The binder covers a largely helical surface of a MarR family transcriptional regulator from Flammeovirgaceae, where hydrophobic side chains lie among charged and polar ones. It is a 71-residue minibinder that approaches this surface with its first and third helices and nearby loops.

Target: MEIEKLLFEVIDFISKSTKENKESVLSEDEFSKLTINQYYYLDLIDRLGKPTFTELAEVLQITKPSVSAIVNKLVDKGYIIKVQSEDDQRSYNLHVTDKGKTIIEAENKIYRAFALHIRNTLNENELTNFSIILEKILKNLPR

Starting binder: MSESSREIRYVKALFEFLVRLKGPGIPKETVDNFKEQIRIIREKYGDKMTPEERKDLDMAERNVEDYIPAP

Predicted complex (target, then binder):
């Protein structure tokens, strides 16, 4: 079986599972669905732990106006709030709301379930070899 | 699964995967190629798409149009 076909099947399965899980935990309002780029920013903000606009722009290597445009869309949708910094009243920290954490957890649940499936399908030797192969691939990703 | 459904899901899933992998680091030419592929799929199937297929293709287009690359 060709590697390209196998890879598509895995990607397609994860994509379908993620869509279905998000639809089960979101309101009936499909208009508020996030684009993949908006989701990427939401997830990154959560992982960075309440970053400022400047910190986010630095990590992403994009302009502050570009960061602001995306963050404001997430604020408007109720996924992020801006909280004034205690140390600098002109600065804001970006906090993920409970609504935002729900979406992040929905996606993380699918990846954890898939990781568990892999662990239950492979024996210890196979799992070790798979991890080594994945690390090799990740170290050599094209720019 | 129909040919149209397969093509639409492929283009959508692949771009989503690239964003997760590279964030703002997807080359502009690659992003432009996705825009062109989406345009071609929309012309090829037009009125023959199911409502679900159209919704998926519309989301694929929004994903690409909303993308902000690093300089």
């Amino acid at each position: 079986m060709e590697i390209e076909k196998l890879l598509f099947e895995v990607i397609d399965f994860i994509s379908k599972s993620t869509k279905e899980n998000k639809e089960s935990v979101l309101s009936e309002d499909e208009f508020s669905k996030l684009t993949i780029n908006q989701y990427y920013y939401l997830d990154l903000i959560d992982r960075l732990g309440k970053p400022t606009f400047t910190e986010l722009a630095e990590v992403l290597q994009i302009t502050k106006p570009s960061v602001s445009a995306i963050v404001n869309k997430l604020v408007d949708k109720g996924y992020i709030i801006k909280v004034q910094s205690e140390d600098d009243q002109r600065s804001y920290n970006l906090h993920v709301t409970d609504k935002g954490k729900t979406i992040i957890e929905a996606e993380n649940k699918i990846y954890r379930a898939f990781a568990l499936h892999i662990r239950n399908t492979l024996n210890e030797n196979e799992l070790t070899n798979f991890s080594i192969i994945l690390e090799k691939i990740l170290k050599n990703l094209p720019r | 699964m129909s040919e149209s459904s397969r093509e639409i899901r492929y283009v959508k899933a692949l771009f989503e995967f690239l964003v997760r992998l590279k964030g703002p680091g997807i080359p502009k030419e690659t992003v432009d190629n996705f825009k062109e592929q989406i345009r071609i799929i929309r012309e090829k199937y037009g009125d023959k798409m199911t409502p679900e297929e159209r919704k998926d293709l519309d989301m694929a287009e929004r994903n690409v149009e909303d993308y902000i690359p690093a300089p």

Every structure and binding effect described here is a prediction, and nothing has been measured. Mutations always refer to the binder, and each step is made on the running best and compared with it.

## Step 1: R9E+Y67Q

For the R9E+Y67Q variant, the interface with the target is predicted to be weaker. In the first helix, binder R9 forms a salt bridge with target D12. Glutamate gains a hydrogen bond to target S15 but puts a negative charge beside D12, a plausible cost. Binder Q67, in a loop, adds a hydrogen bond to target N37, though its effect cannot be separated out. The starting design remains the running best.

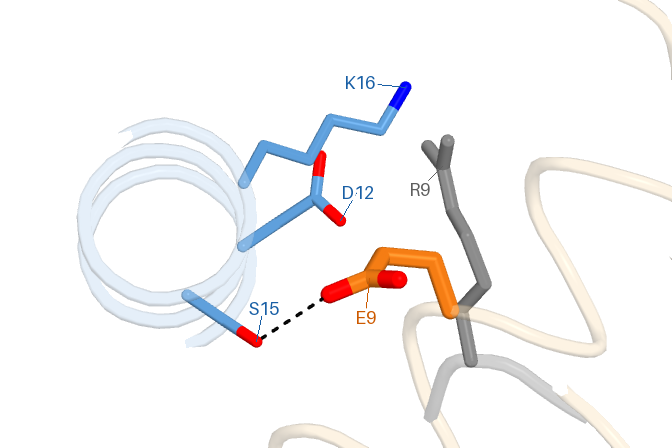
R9E near target D12, S15 and K16, with the old side chain gray, the new one orange and target residues blue. Throughout, dashed lines are the polar contacts of just the one model drawn; only those that persist from model to model count as bonds in the text.

## Step 2: K12R

If K12R is engineered into this binder, the target is expected to find it an essentially unchanged partner. Binder K12, in the first helix, only grazes target S15. Arginine keeps the positive charge and brings it near target K19, offering no evident advantage. The mutation is not kept.

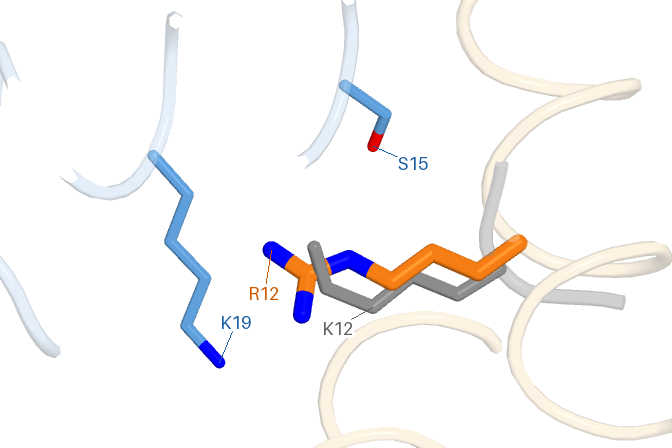
K12R with target S15 and K19.

## Step 3: K12Y

K12Y is predicted to strengthen binding. The tyrosine only brushes target S15 and K19, while binder M59 gains packing against target T35. Removing a positive charge near K19 may help, but such light contacts do not fully explain the gain. K12Y enters the running best.

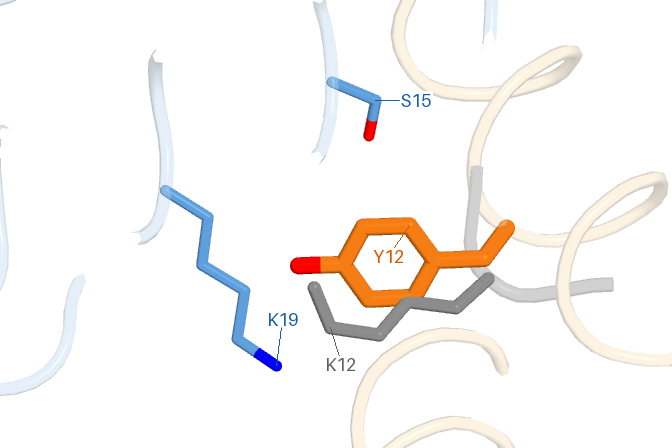
K12Y with target S15 and K19.

## Step 4: N63V+Y67T

Calculations indicate that N63V+Y67T strongly disfavors complex formation. Binder N63, in the third helix, packs against target I36 and hydrogen-bonds to its backbone, which a valine side chain cannot do. Binder Y67 only skims target N37, so N63V is the likelier cause. The variant has no reliable modelled pose to check this against, and it is dropped.

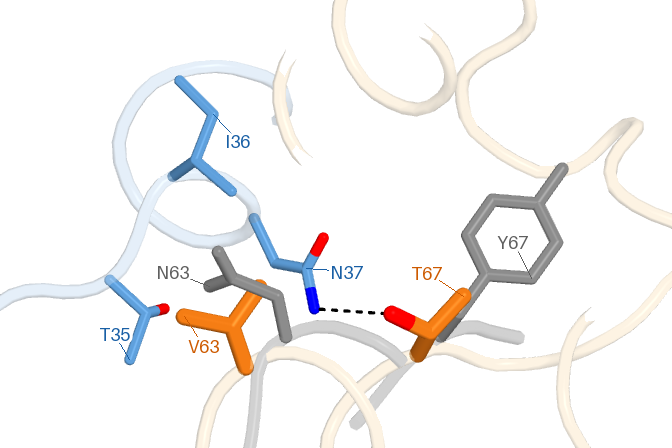
N63V+Y67T with target T35, I36 and N37.

## Step 5: Y10R+K22P+A70G

The Y10R+K22P+A70G variant has a far weaker predicted interface. Binder R10 still lies against target F8, but without tyrosine's aromatic ring. Binder P22 meets target L141, yet proline may distort the end of the first helix. G70 gives up the binder's faint loop contacts with target Q61 and I62. Any of these could contribute, and none is kept.

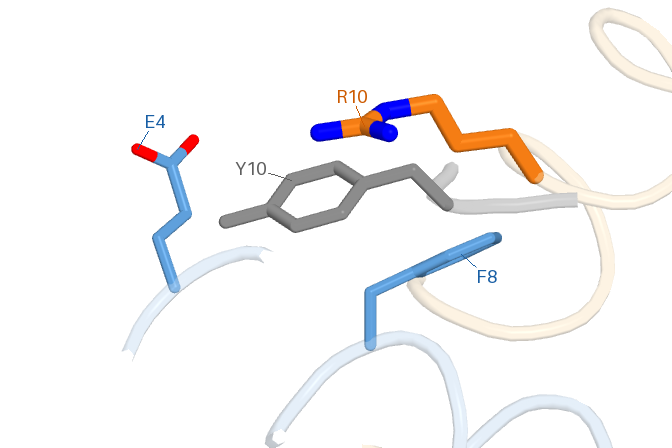
Y10R with target E4 and F8.

## Step 6: R6W+G23M+I68N

With R6W+G23M+I68N, the binder is expected to be a looser partner. Binder W6 hardly reaches target F8, while M23, replacing a loop glycine, packs against target P142. In the final loop, polar N68 largely loses the hydrophobic contact that isoleucine makes with target I70. That loss may outweigh the new packing, and the running best stands.

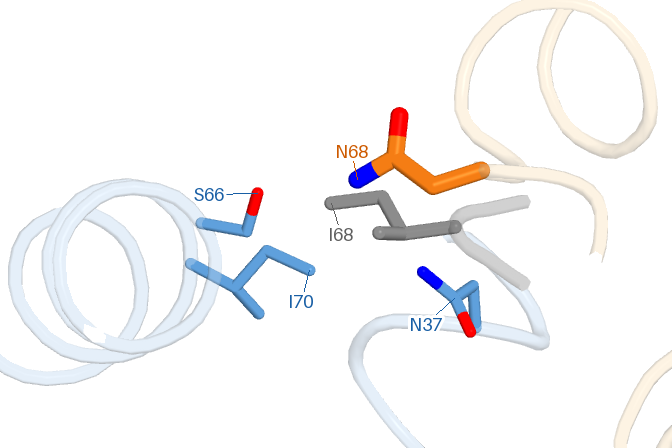
I68N with target N37, S66 and I70.

## Step 7: E16L+E52R

E16L+E52R is predicted to weaken binding sharply. Binder E16, in the first helix, hydrogen-bonds to target S15 and rests on target I36; leucine could supply only the packing. In the third helix, E52R puts a positive charge near target K19. No dependable pose emerges, so both explanations are tentative. The pair is discarded.

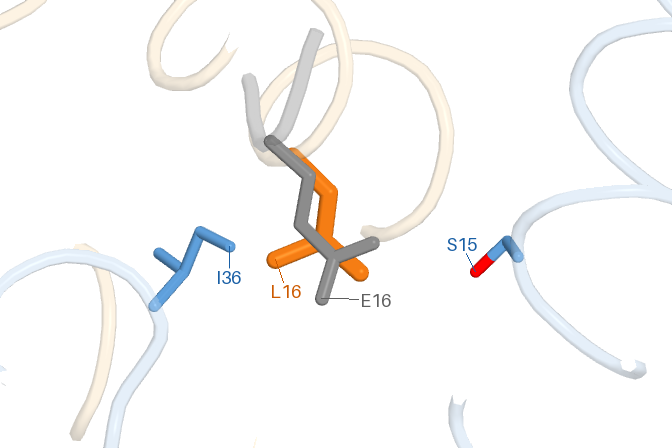
E16L with target S15 and I36.

## Step 8: E16D+R20Q

In the calculations, E16D+R20Q heavily disfavors the complex. The shorter binder D16 keeps its contact with target I36 but loses the hydrogen bond to target S15. One turn along the helix, binder R20 packs on I36 and forms a salt bridge with target E107; neutral glutamine gives up both and lies against target Y40. Reach and charge may each matter, and neither mutation is kept.

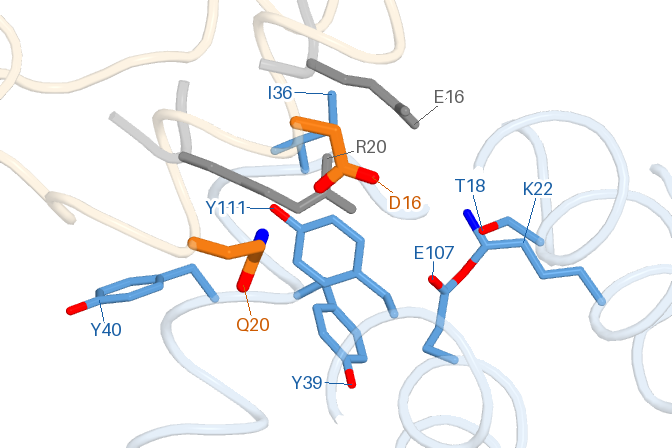
E16D+R20Q with target residues including I36, Y40 and E107.

## Step 9: L14I+K48E

For L14I+K48E, the modelled interface binds better. Binder L14, in the first helix, scarcely meets target I11, whereas isoleucine packs against both F8 and I11 of the target. Its different branching seems to suit this hydrophobic patch. Binder position 48, in a loop, makes no lasting target contact either way, although its charge reversal could act indirectly. Both mutations join the running best.

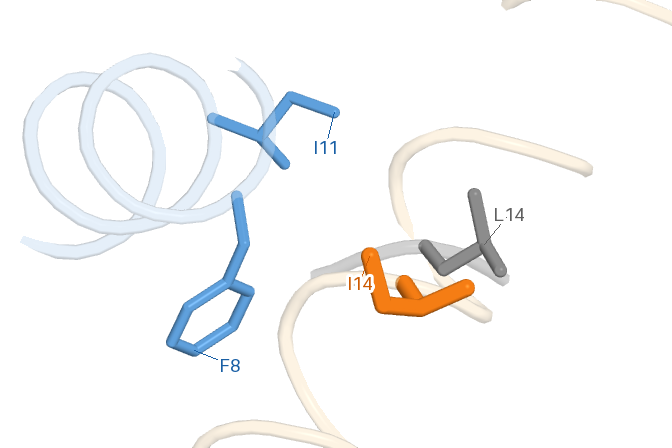
L14I with target F8 and I11.

## Step 10: N63A+D66R+A70G

Given N63A+D66R+A70G, the target is expected to find the binder a much looser partner. Alanine removes binder N63's hydrogen bond to the target I36 backbone. Binder D66, also in the third helix, hydrogen-bonds to target T35 and N37 and pairs with target K73, which arginine would probably repel. A70G trims a marginal loop contact. With no trustworthy pose, these reasons remain inferences, and the variant is dropped.

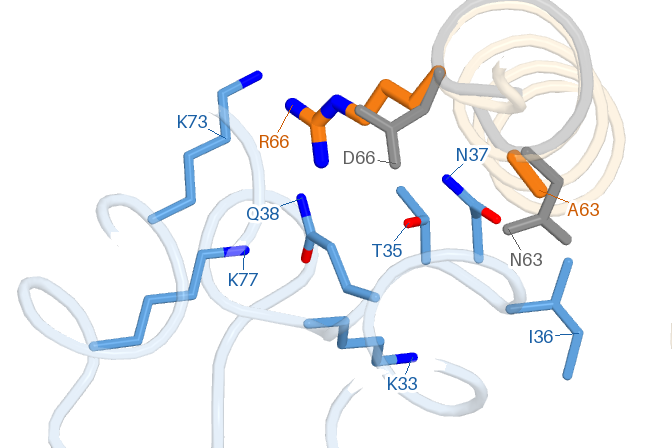
N63A+D66R laid onto the earlier design's pose, with target residues including T35, I36, N37 and K73.

## Step 11: A13E+R20E+G23L

A13E+R20E+G23L is predicted to weaken binding greatly. Binder A13 sits against target D12 and binder R20 pairs with target E107, so each new glutamate would face another acid. G23L adds bulk to the binder loop near target Y40. Repulsion is a reasonable guess, but the complex cannot be modelled with confidence. The running best is unchanged.

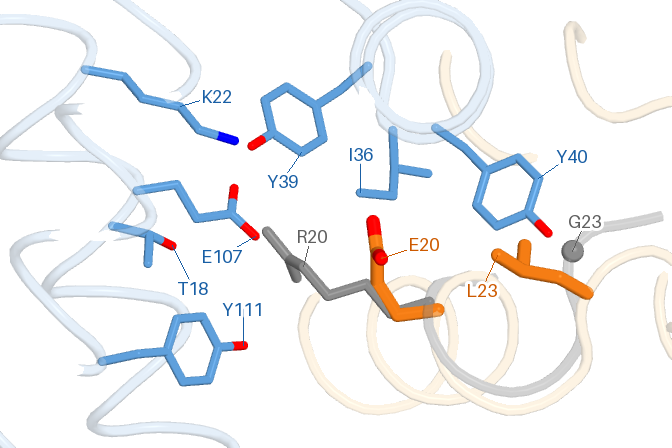
R20E+G23L laid onto the earlier design's pose, with target residues including I36, Y40 and E107.

## Step 12: Y45W

Calculations indicate that Y45W disfavors complex formation. Binder position 45 lies in the second helix, and neither ring makes steady contact with the target. Elsewhere, binder R9 loses contacts with target S15 and K16. The larger ring may shift the binder's helices, but direct contacts do not explain the result. Y45 stays.

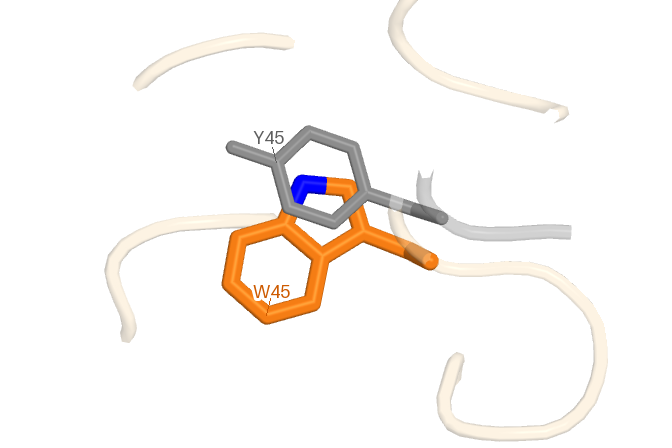
Y45W, with no target residue close enough to be drawn.

## Step 13: R62F

The R62F variant has a weaker predicted interface. From the third helix, binder R62 hydrogen-bonds to the backbone of target E30 and K33, despite lying near positive target K77. Phenylalanine trades those bonds for packing on target T35. A rigid ring may fit this polar edge poorly, and R62 is retained.

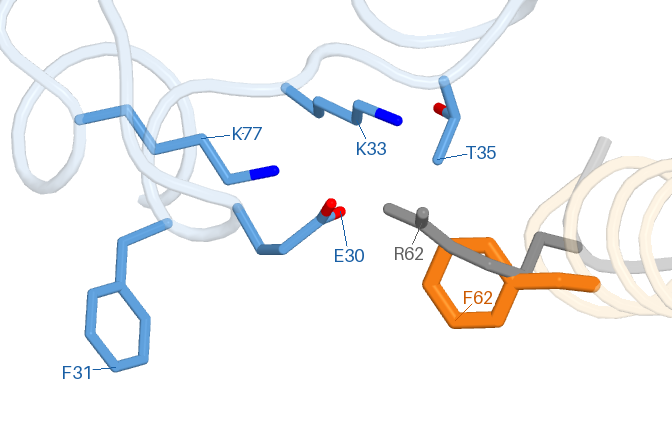
R62F with target E30, F31, K33, T35 and K77.

## Step 14: F15Y+R20N

With F15Y+R20N, the binder is expected to be a far looser partner. Binder Y15 packs on target I36 as phenylalanine does. The short, neutral binder N20 loses both I36 and the salt bridge to target E107, and only grazes target Y40. This echoes R20Q and points toward position 20, though the added tyrosine hydroxyl cannot be ruled out. Neither mutation is kept.

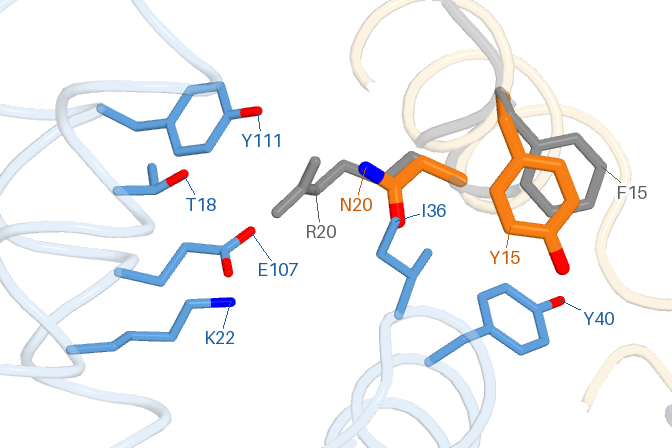
F15Y+R20N with target residues including I36, Y40 and E107.

## Step 15: R6Y+R20K+K55G

R6Y+R20K+K55G is predicted to strengthen binding. Binder R6, early in the first helix, has no stable target contact, but tyrosine packs against target F8, more closely than tryptophan does in step 6. Binder K20 preserves the packing on target I36 and the salt bridge to target E107. Position 55, in the binder's third helix, stays clear of the target. The new aromatic contact may explain the gain, but it is not tested alone. All three mutations are carried forward.

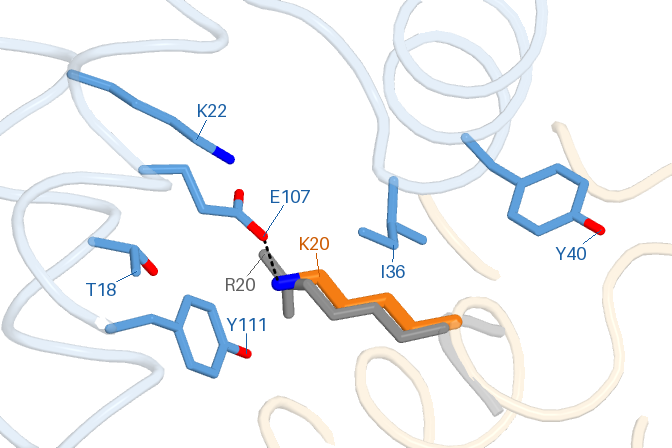
R20K with target residues including K22, I36 and E107.

## Step 16: I14V+R62M

In the calculations, I14V+R62M is roughly neutral toward complex formation. The smaller binder V14 loses target I11 and only brushes target F8. Binder M62 gives up the salt bridge that arginine now makes with target E30 and most of its packing on target T35, but also removes a positive charge near target K77. The effects may offset each other, or both may be small. The running best stands.

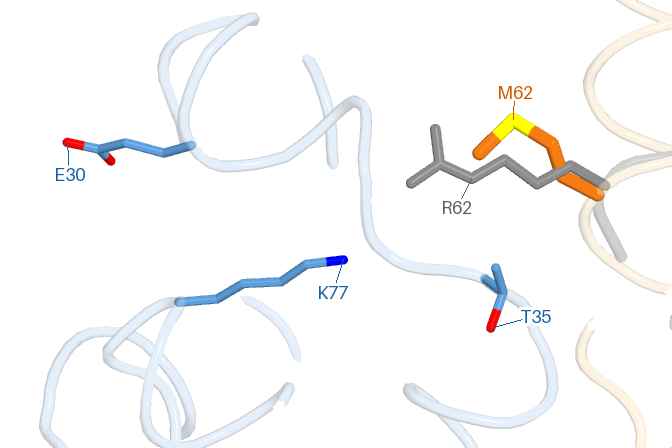
R62M with target E30, T35 and K77.

## The final design

The best design overall comes from step 15 and carries R6Y+K12Y+L14I+R20K+K48E+K55G. It is predicted to bind far better than the starting design, and its interface is modelled with confidence.

Final binder: MSESSYEIRYVYAIFEFLVKLKGPGIPKETVDNFKEQIRIIREKYGDEMTPEERGDLDMAERNVEDYIPAP

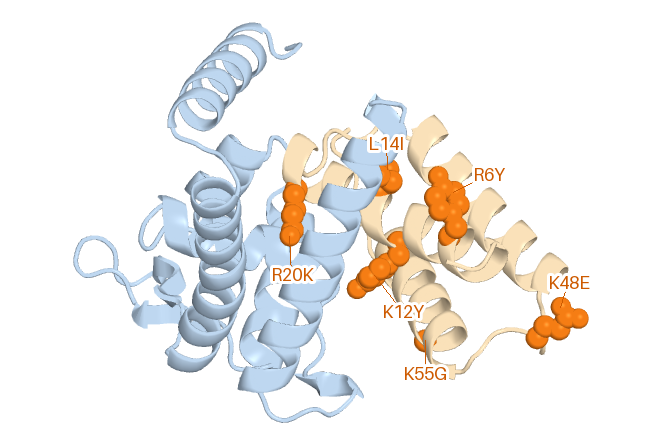
The final complex, with the target pale blue, the binder pale orange and side chains that differ from the start as orange spheres.

## What this target wants

The predictions favor aromatic and hydrophobic side chains over target F8 and I11, supplied by binder Y6, Y10, I14 and F17. Target I36 is another center of packing, surrounded by binder F15, E16, V19, K20 and N63. In the loops, binder P24 and P71 cover target I62, and binder I68 covers target I70.

Around that packing, the models favor matched polar groups: binder R9 facing target D12, E16 reaching target S15, a long positive side chain at position 20 for target E107, N63 bonding to the target I36 backbone, and acidic D66 beside target T35 and K73. At binder position 12, tyrosine is predicted to serve better than lysine or arginine.

The predictions argue against placing acids opposite target D12 or E107, making binder position 20 neutral, or removing the polar groups at binder positions 16, 63 and 66. These lessons come from combined mutations and so remain inferences. The cases against binder F62 and W45 rest on single mutations, and W45 suggests that even a position away from the interface can affect predicted binding.